The target was the hydrogenase assembly protein HupF from Desulfobulbaceae: MCLAIPLQVRDLKYEEEGAEPSVAVVAGAGISKEIRLDMVDRLPEPGEYVIVHAGFAIHTLSAEEAEQNLGLLRAMAESLAKAGQLPEILPE

The starting design was a 94-residue minibinder: HQSLVEILREFLSPEQVKQLIEIFIEWMEADIQALEKMIKKIKELKEKGDKEAKKEAKKMEKQLPELEEEIRKNFEFYLKLIKAFSEVIEKEQQ

The two are predicted to dock like this:
């Protein structure tokens, strides 16, 4: 059981000239990885953030939305850590 | 040992709690839409039925259980938090 953390899109990869991007390079929380864009609700731009499950981007957030969300998630995580419940929210 | 509701009330404002509920609902909706999209795409590829479409459908069918499992685990977690958060808001309005 884990809490999804928004990851920032650093780069977009294209399979063919003129095609929509198919893969994003994302980073956050000390990781960097490639994820697929074919299930996402809208295609992100570099600097925007995505929620990722099982190697797929699921939901795109603007940078402003993601910064606000990350602030709230940090406040929640700090609260849960004080009660010894942080493992319930950590990514698997 | 403190309940989740007691912890959340001590360290988060009612406005932060409401915003967190909204975030989790939004993310759960996006998860459902992604699953629906993948299932629909698999169905369309099977109906198209040519060699390339069948290969792609099999590939996506292997990926679907992994996505389903991760989303299911996340829903259990989000719903637990939303329930606790809703109790915090309910007590603040009394």
């Amino acid at each position: 059981m884990c809490l999804a953390i928004p990851l920032q899109v650093r780069d977009l990869k294209y399979e063919e000239e003129g095609a929509e991007p198919s893969v994003a390079v994302v980073a956050g929380a000390g990781i960097s990885k490639e994820i697929r864009l074919d299930m996402v609700d809208r295609l992100p731009e570099p600097g925007e953030y995505v929620i990722v499950h099982a190697g797929f981007a699921i939901h795109t957030l603007s940078a402003e939305e993601a910064e606000q969300n990350l602030g709230l998630l940090r406040a929640m995580a700090e609260s849960l850590a004080k009660a010894g419940q942080l493992p319930e929210i950590l990514p698997e | 040992h403190q309940s989740l509701v007691e912890i959340l009330r001590e360290f988060l404002s009612p406005e932060q709690v409401k915003q967190l509920i909204e975030i989790f609902i939004e993310w759960m909706e996006a998860d459902i839409q992604a699953l629906e999209k993948m299932i629909k795409k698999i169905k369309e590829l099977k109906e198209k039925g040519d060699k390339e479409a069948k290969k792609e459908a099999k590939k996506m069918e292997k990926q679907l259980p992994e996505l389903e499992e991760e989303i299911r685990k996340n829903f259990e977690f989000y719903l637990k938090l939303i329930k606790a958060f809703s109790e915090v808001i309910e007590k603040e309005q009394q």

The site had a helical side and a strand-and-loop side. Binder helix 1, the following loop and the start of helix 2 covered a largely nonpolar helical surface that included target Leu72, Leu73, Met76 and Ala83. The remainder of helix 2 and helix 3 reached target Met39, Ile51, His53, Phe56 and His59, and helix 3 also met the target's N-terminus. All structures and binding outcomes described here came from computation, not measurement. Each step made one substitution in the incumbent, the best design up to that point.

## Step 1: F11Y

Binder Phe11, in helix 1, lay against target Ser79 and Lys82. When F11Y was assessed, it was predicted to bind about as strongly as the incumbent and was not kept. Tyrosine touched the same residues, which suggested that the added hydroxyl contributed little.

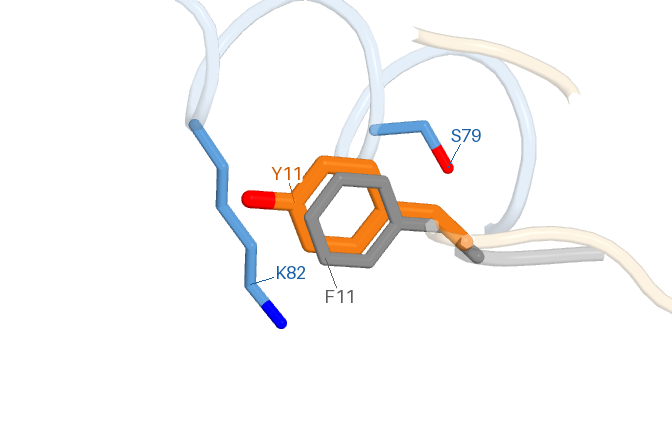
F11Y beside target Ser79 and Lys82, with the old side chain in gray, the new one in orange and target residues in blue. Each close-up shows one of several predicted models, with close polar atoms joined by dashes; the discussion ignores those that don't recur across predictions.

## Step 2: F77W

Binder Phe77, in helix 3, contacted target Met1, Leu3 and Ile89. As a variant of the incumbent, F77W was modelled as a roughly equal binder, so phenylalanine stayed. Tryptophan retained Leu3 and met Cys2 in place of Met1 and Ile89, apparently an even exchange.

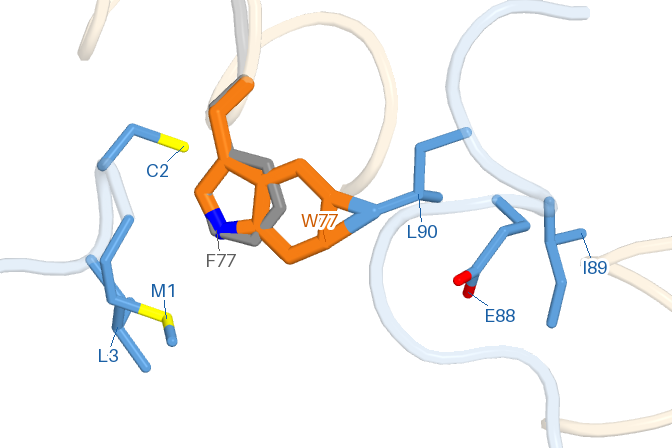
F77W with target Met1, Cys2, Leu3 and Ile89.

## Step 3: N74T

Binder Asn74, in helix 3, formed a hydrogen bond with target His53. N74T raised the predicted affinity and was carried forward. Threonine rested against His53 without that bond. Because binder Glu70 also hydrogen-bonded to this histidine, a compact, partly nonpolar neighbour may have served the ring better than another polar partner.

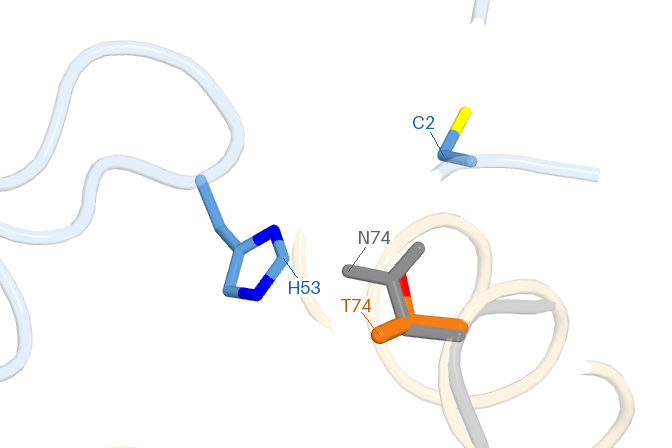
N74T with target Cys2 and His53.

## Step 4: L12F

Binder Leu12, in the loop after helix 1, touched target Ala75 and Met76. On assessment, the L12F variant was predicted to bind more strongly, and it became the incumbent, with N74T retained.

Phenylalanine kept both contacts and extended to target Leu72 and Ser79. Nearby, binder Ile7 gained target Ser79, while binder Phe11 lost its contacts and binder Ile23 left target Leu72. Farther away, binder Glu70 gained target Leu90. The broad ring probably covered the target helix well enough to outweigh the losses.

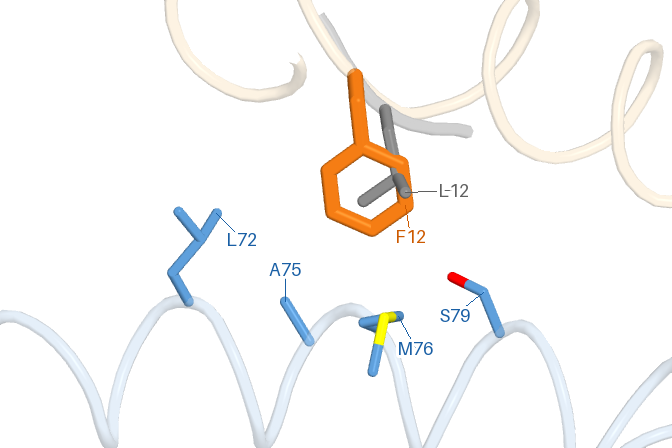
L12F with target Leu72, Ala75, Met76 and Ser79.

## Step 5: L8F

Binder Leu8, in helix 1, had no consistent contact with the target. L8F was a weaker predicted binder than the incumbent and was set aside. The new ring reached target Leu80, but binder Ile7 lost that same residue and binder Leu20 lost target Met76. The extra bulk seemed to have displaced useful neighbours.

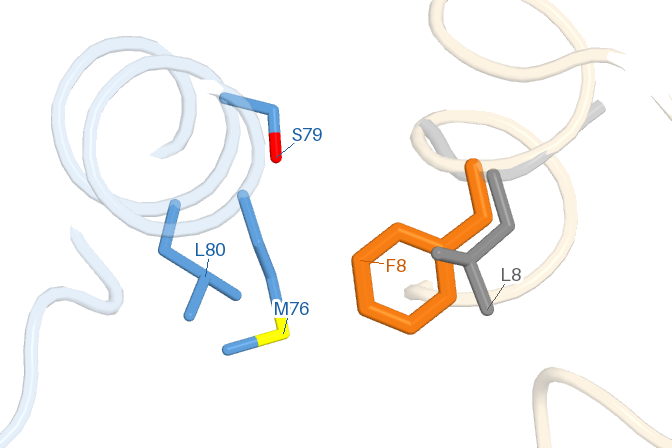
L8F with target Met76, Ser79 and Leu80.

## Step 6: E76K

Binder Glu76, in helix 3, lay against target Met1. E76K sharply lowered the computed affinity and was rejected. Lysine only grazed Met1, and binder Phe24 lost target Leu73. The charge reversal may have been unfavourable near the target's positively charged N-terminal amine, although no salt bridge had been seen there.

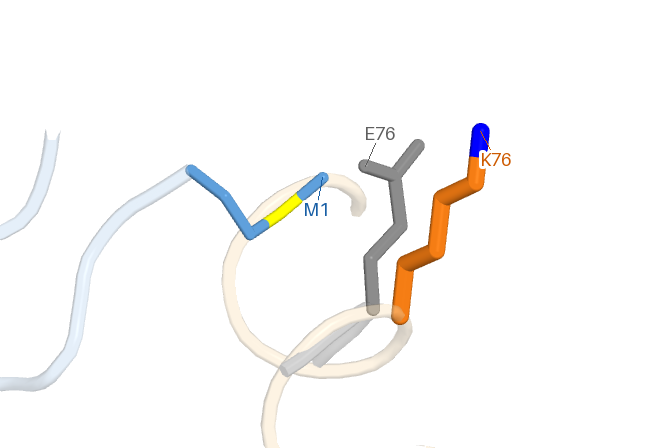
E76K with target Met1.

## Step 7: K73A

Binder Lys73, in helix 3, rested against target Cys2, and their backbones shared a hydrogen bond. Assessed against the incumbent, K73A was expected to bind less strongly and was dropped. Alanine scarcely reached Cys2, the bond disappeared, and binder Thr74 and Glu76 lost target Cys2 and Met1, respectively. Since alanine offered the same backbone groups, the long lysine side chain had probably helped to position the target's N-terminus.

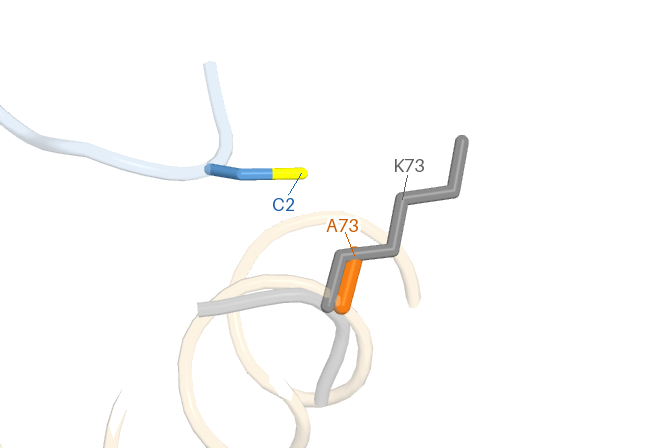
K73A with target Cys2.

## Step 8: E76A

E76A shortened and neutralised binder Glu76, the neighbour of target Met1. This variant was modelled as a weaker binder and was not retained. Alanine made no lasting target contact, and the hydrogen bond from binder Glu70 to target His53 was lost. Removing the acid cost less than reversing its charge had, consistent with an electrostatic contribution, though lost reach could also have mattered.

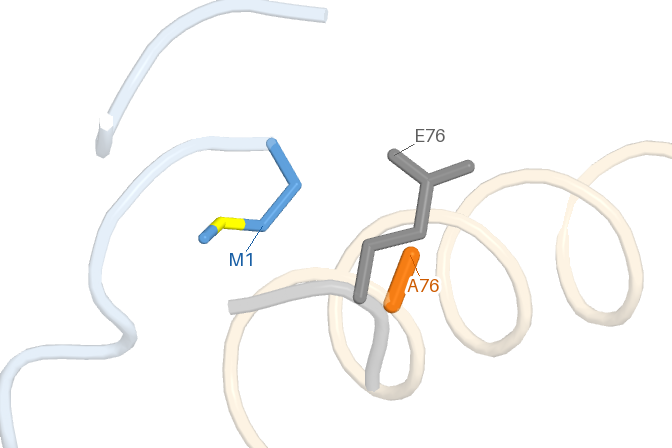
E76A with target Met1.

## Step 9: W27E

Binder Trp27, in helix 2, sat among target Pro6, Ile51 and Leu73. W27E greatly reduced the predicted affinity and was discarded. Glutamate kept Ile51 and hydrogen-bonded to target His53, but gave up Pro6 and Leu73, while binder Lys73 separated from target Cys2. The new bond presumably could not repay the cost of replacing a large ring with a charge in nonpolar surroundings.

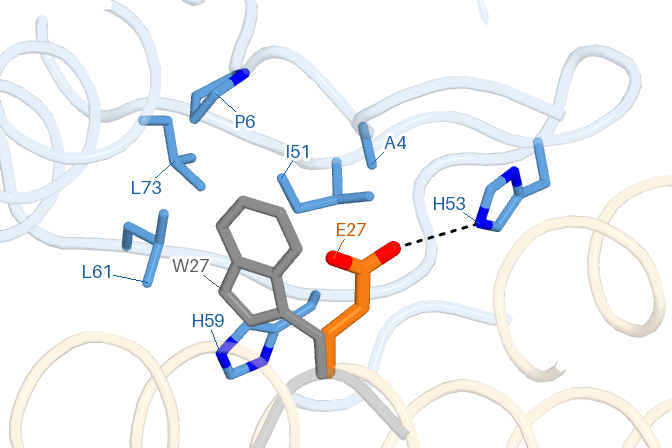
W27E with target Pro6, Ile51, His53 and Leu73.

## Step 10: L4V

Binder Leu4, in helix 1, only brushed target Leu80 and Gln85. The L4V variant was computed to bind less strongly than the incumbent, and leucine stayed. Valine actually made firmer contact with both residues and added target Ile89. However, binder Phe77 lost target Met76 and Leu80, and the salt bridge between binder Glu56 and target Arg36 broke. These losses may have outweighed the local gain.

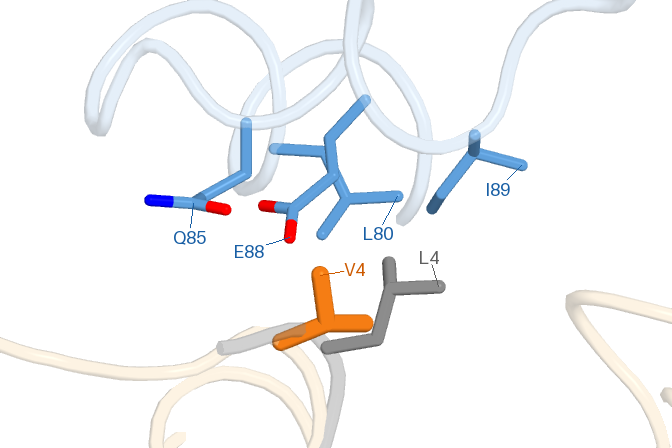
L4V with target Leu80, Gln85 and Ile89.

## Step 11: E56K

Binder Glu56, in helix 3, paired with target Arg36 while lying near the like-charged target Asp38. Relative to the incumbent, E56K was a weaker predicted binder and was rejected. Lysine engaged neither residue steadily, and the backbone bond between binder Lys73 and target Cys2 was lost. Attraction to Arg36 appeared to matter more than repulsion from Asp38.

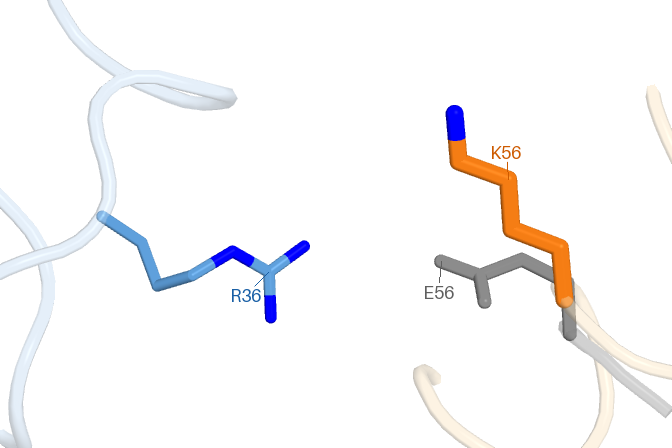
E56K with target Arg36.

## Step 12: E76V

E76V placed a branched, nonpolar side chain where binder Glu76 had touched target Met1. It lowered the modelled affinity by a large margin and was not kept. Valine found no stable partner, and target Cys2 lost its backbone bond to binder Lys73 and its contact with binder Thr74. Like alanine, valine lacked glutamate's charge and reach, and its poorer fit to a helix might explain the larger penalty.

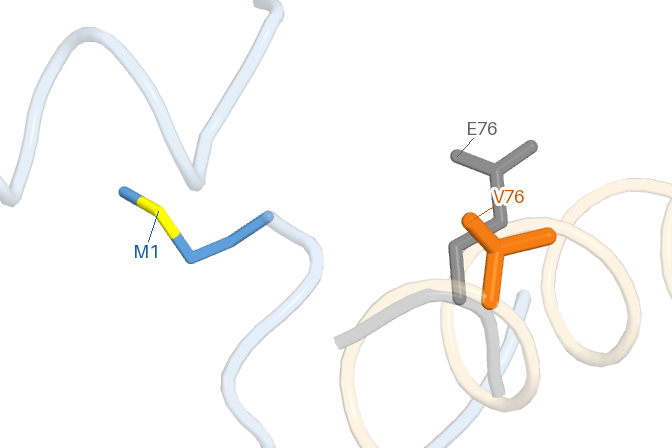
E76V with target Met1.

## Step 13: L4H

L4H introduced a polar ring at binder Leu4, which lay at the edge of target Leu80 and Gln85. In the computed assessment, the variant bound far less strongly, and the incumbent stood. Histidine held no contact with the target, binder Phe12 lost target Leu72, and binder Lys73 lost its bond to target Cys2. The slight contacts of Leu4 did not explain so large an effect. Given the valine result, leucine may have supported the shape or placement of helix 1.

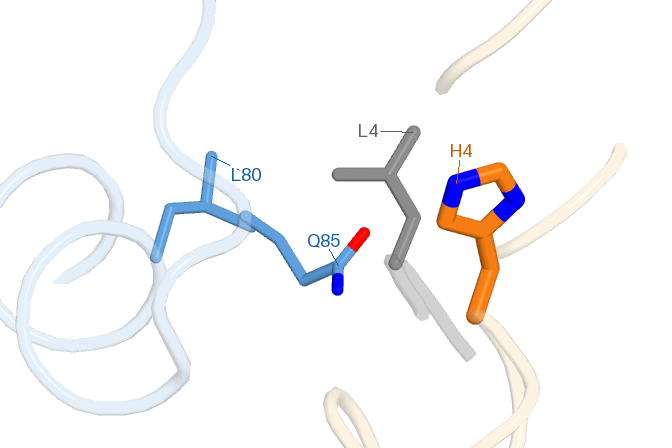
L4H with target Leu80 and Gln85.

## Step 14: K59R

Binder Lys59, in helix 3, lay close to another positive charge, target Arg36. K59R was predicted to be about as effective a binder as the incumbent and was not adopted. Arginine no longer sat near Arg36 but found no other partner, suggesting that this position contributed little with either basic residue.

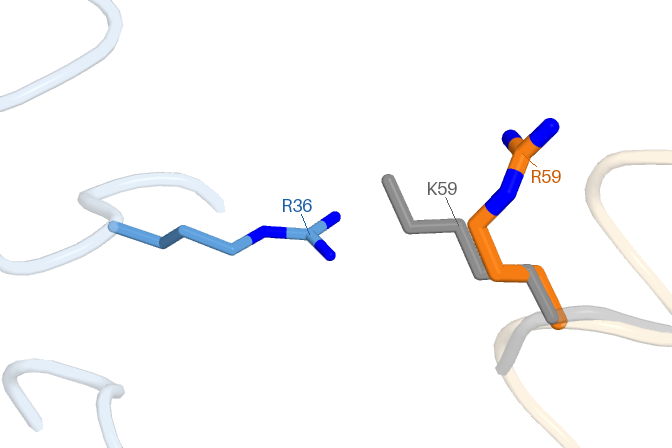
K59R with target Arg36.

## Step 15: F77V

In the incumbent, binder Phe77 contacted target Met1, Leu3, Met76, Leu80 and Pro87. F77V lowered the expected affinity and was set aside. Valine made only a glancing contact with target Cys2, and binder Ile7, Phe12 and Leu20 each lost part of their hold on the target helix. Since tryptophan had been tolerated in the starting design, the position seemed to need a large side chain, perhaps an aromatic one.

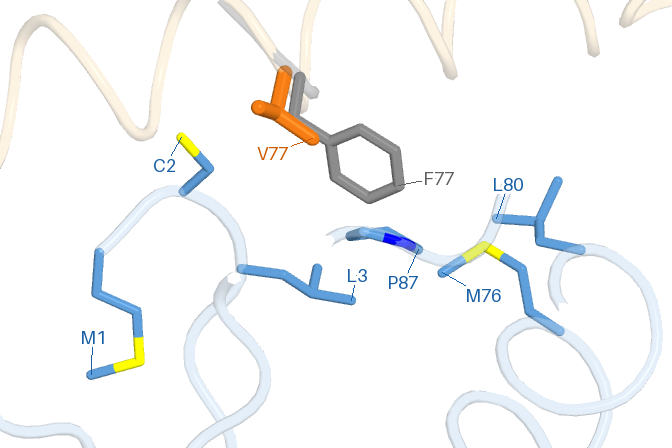
F77V with target Met1, Cys2, Leu3, Met76, Leu80 and Pro87.

## Step 16: K37S

Binder Lys37, in helix 2, lay along target Met39 and hydrogen-bonded to the backbone of target Val40. When assessed, K37S was predicted to bind much less strongly and was rejected. Serine hardly reached Met39 and made no bond to Val40, and binder Glu56 lost its salt bridge to target Arg36. Lysine probably suited this loop because it combined a long aliphatic stem with a hydrogen-bond donor at its tip.

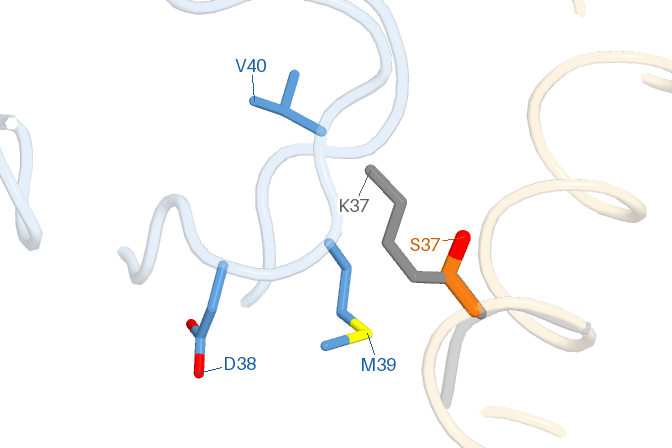
K37S with target Asp38, Met39 and Val40.

## The resulting design

The best design overall carried N74T and L12F and was predicted to bind far more strongly than the starting design: HQSLVEILREFFSPEQVKQLIEIFIEWMEADIQALEKMIKKIKELKEKGDKEAKKEAKKMEKQLPELEEEIRKTFEFYLKLIKAFSEVIEKEQQ

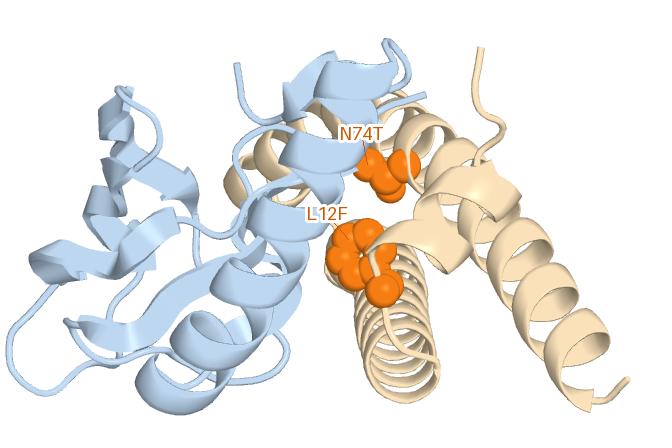
The final complex, with the target in pale blue, the binder in pale orange and the substituted side chains, Phe12 and Thr74, as orange spheres.

The predictions favoured large nonpolar side chains where the target offered a matching surface. Binder Phe12 spanned the target helix from Leu72 to Ser79, binder Trp27 covered target Pro6, Ile51 and Leu73, and binder Phe77 bridged the target's N-terminus and helix. Beside target His53, threonine was preferred to asparagine at binder position 74.

Around these positions, the predictions favoured long, charged binder residues: Lys37 for the target loop at Met39 and Val40, Glu56 for target Arg36, and Lys73 and Glu76 for the target's N-terminus. Leucine remained preferable at binder positions 4 and 8 despite little direct contact, while conservative substitutions at 11 and 59 made little difference.

The changes to avoid, on this computed evidence, were shortening those charged side chains, reversing either acid, placing an acid at position 27, shrinking position 77 and enlarging position 8. A new local contact was not sufficient, since L8F, W27E and L4V each made one while established contacts were lost and predicted binding weakened.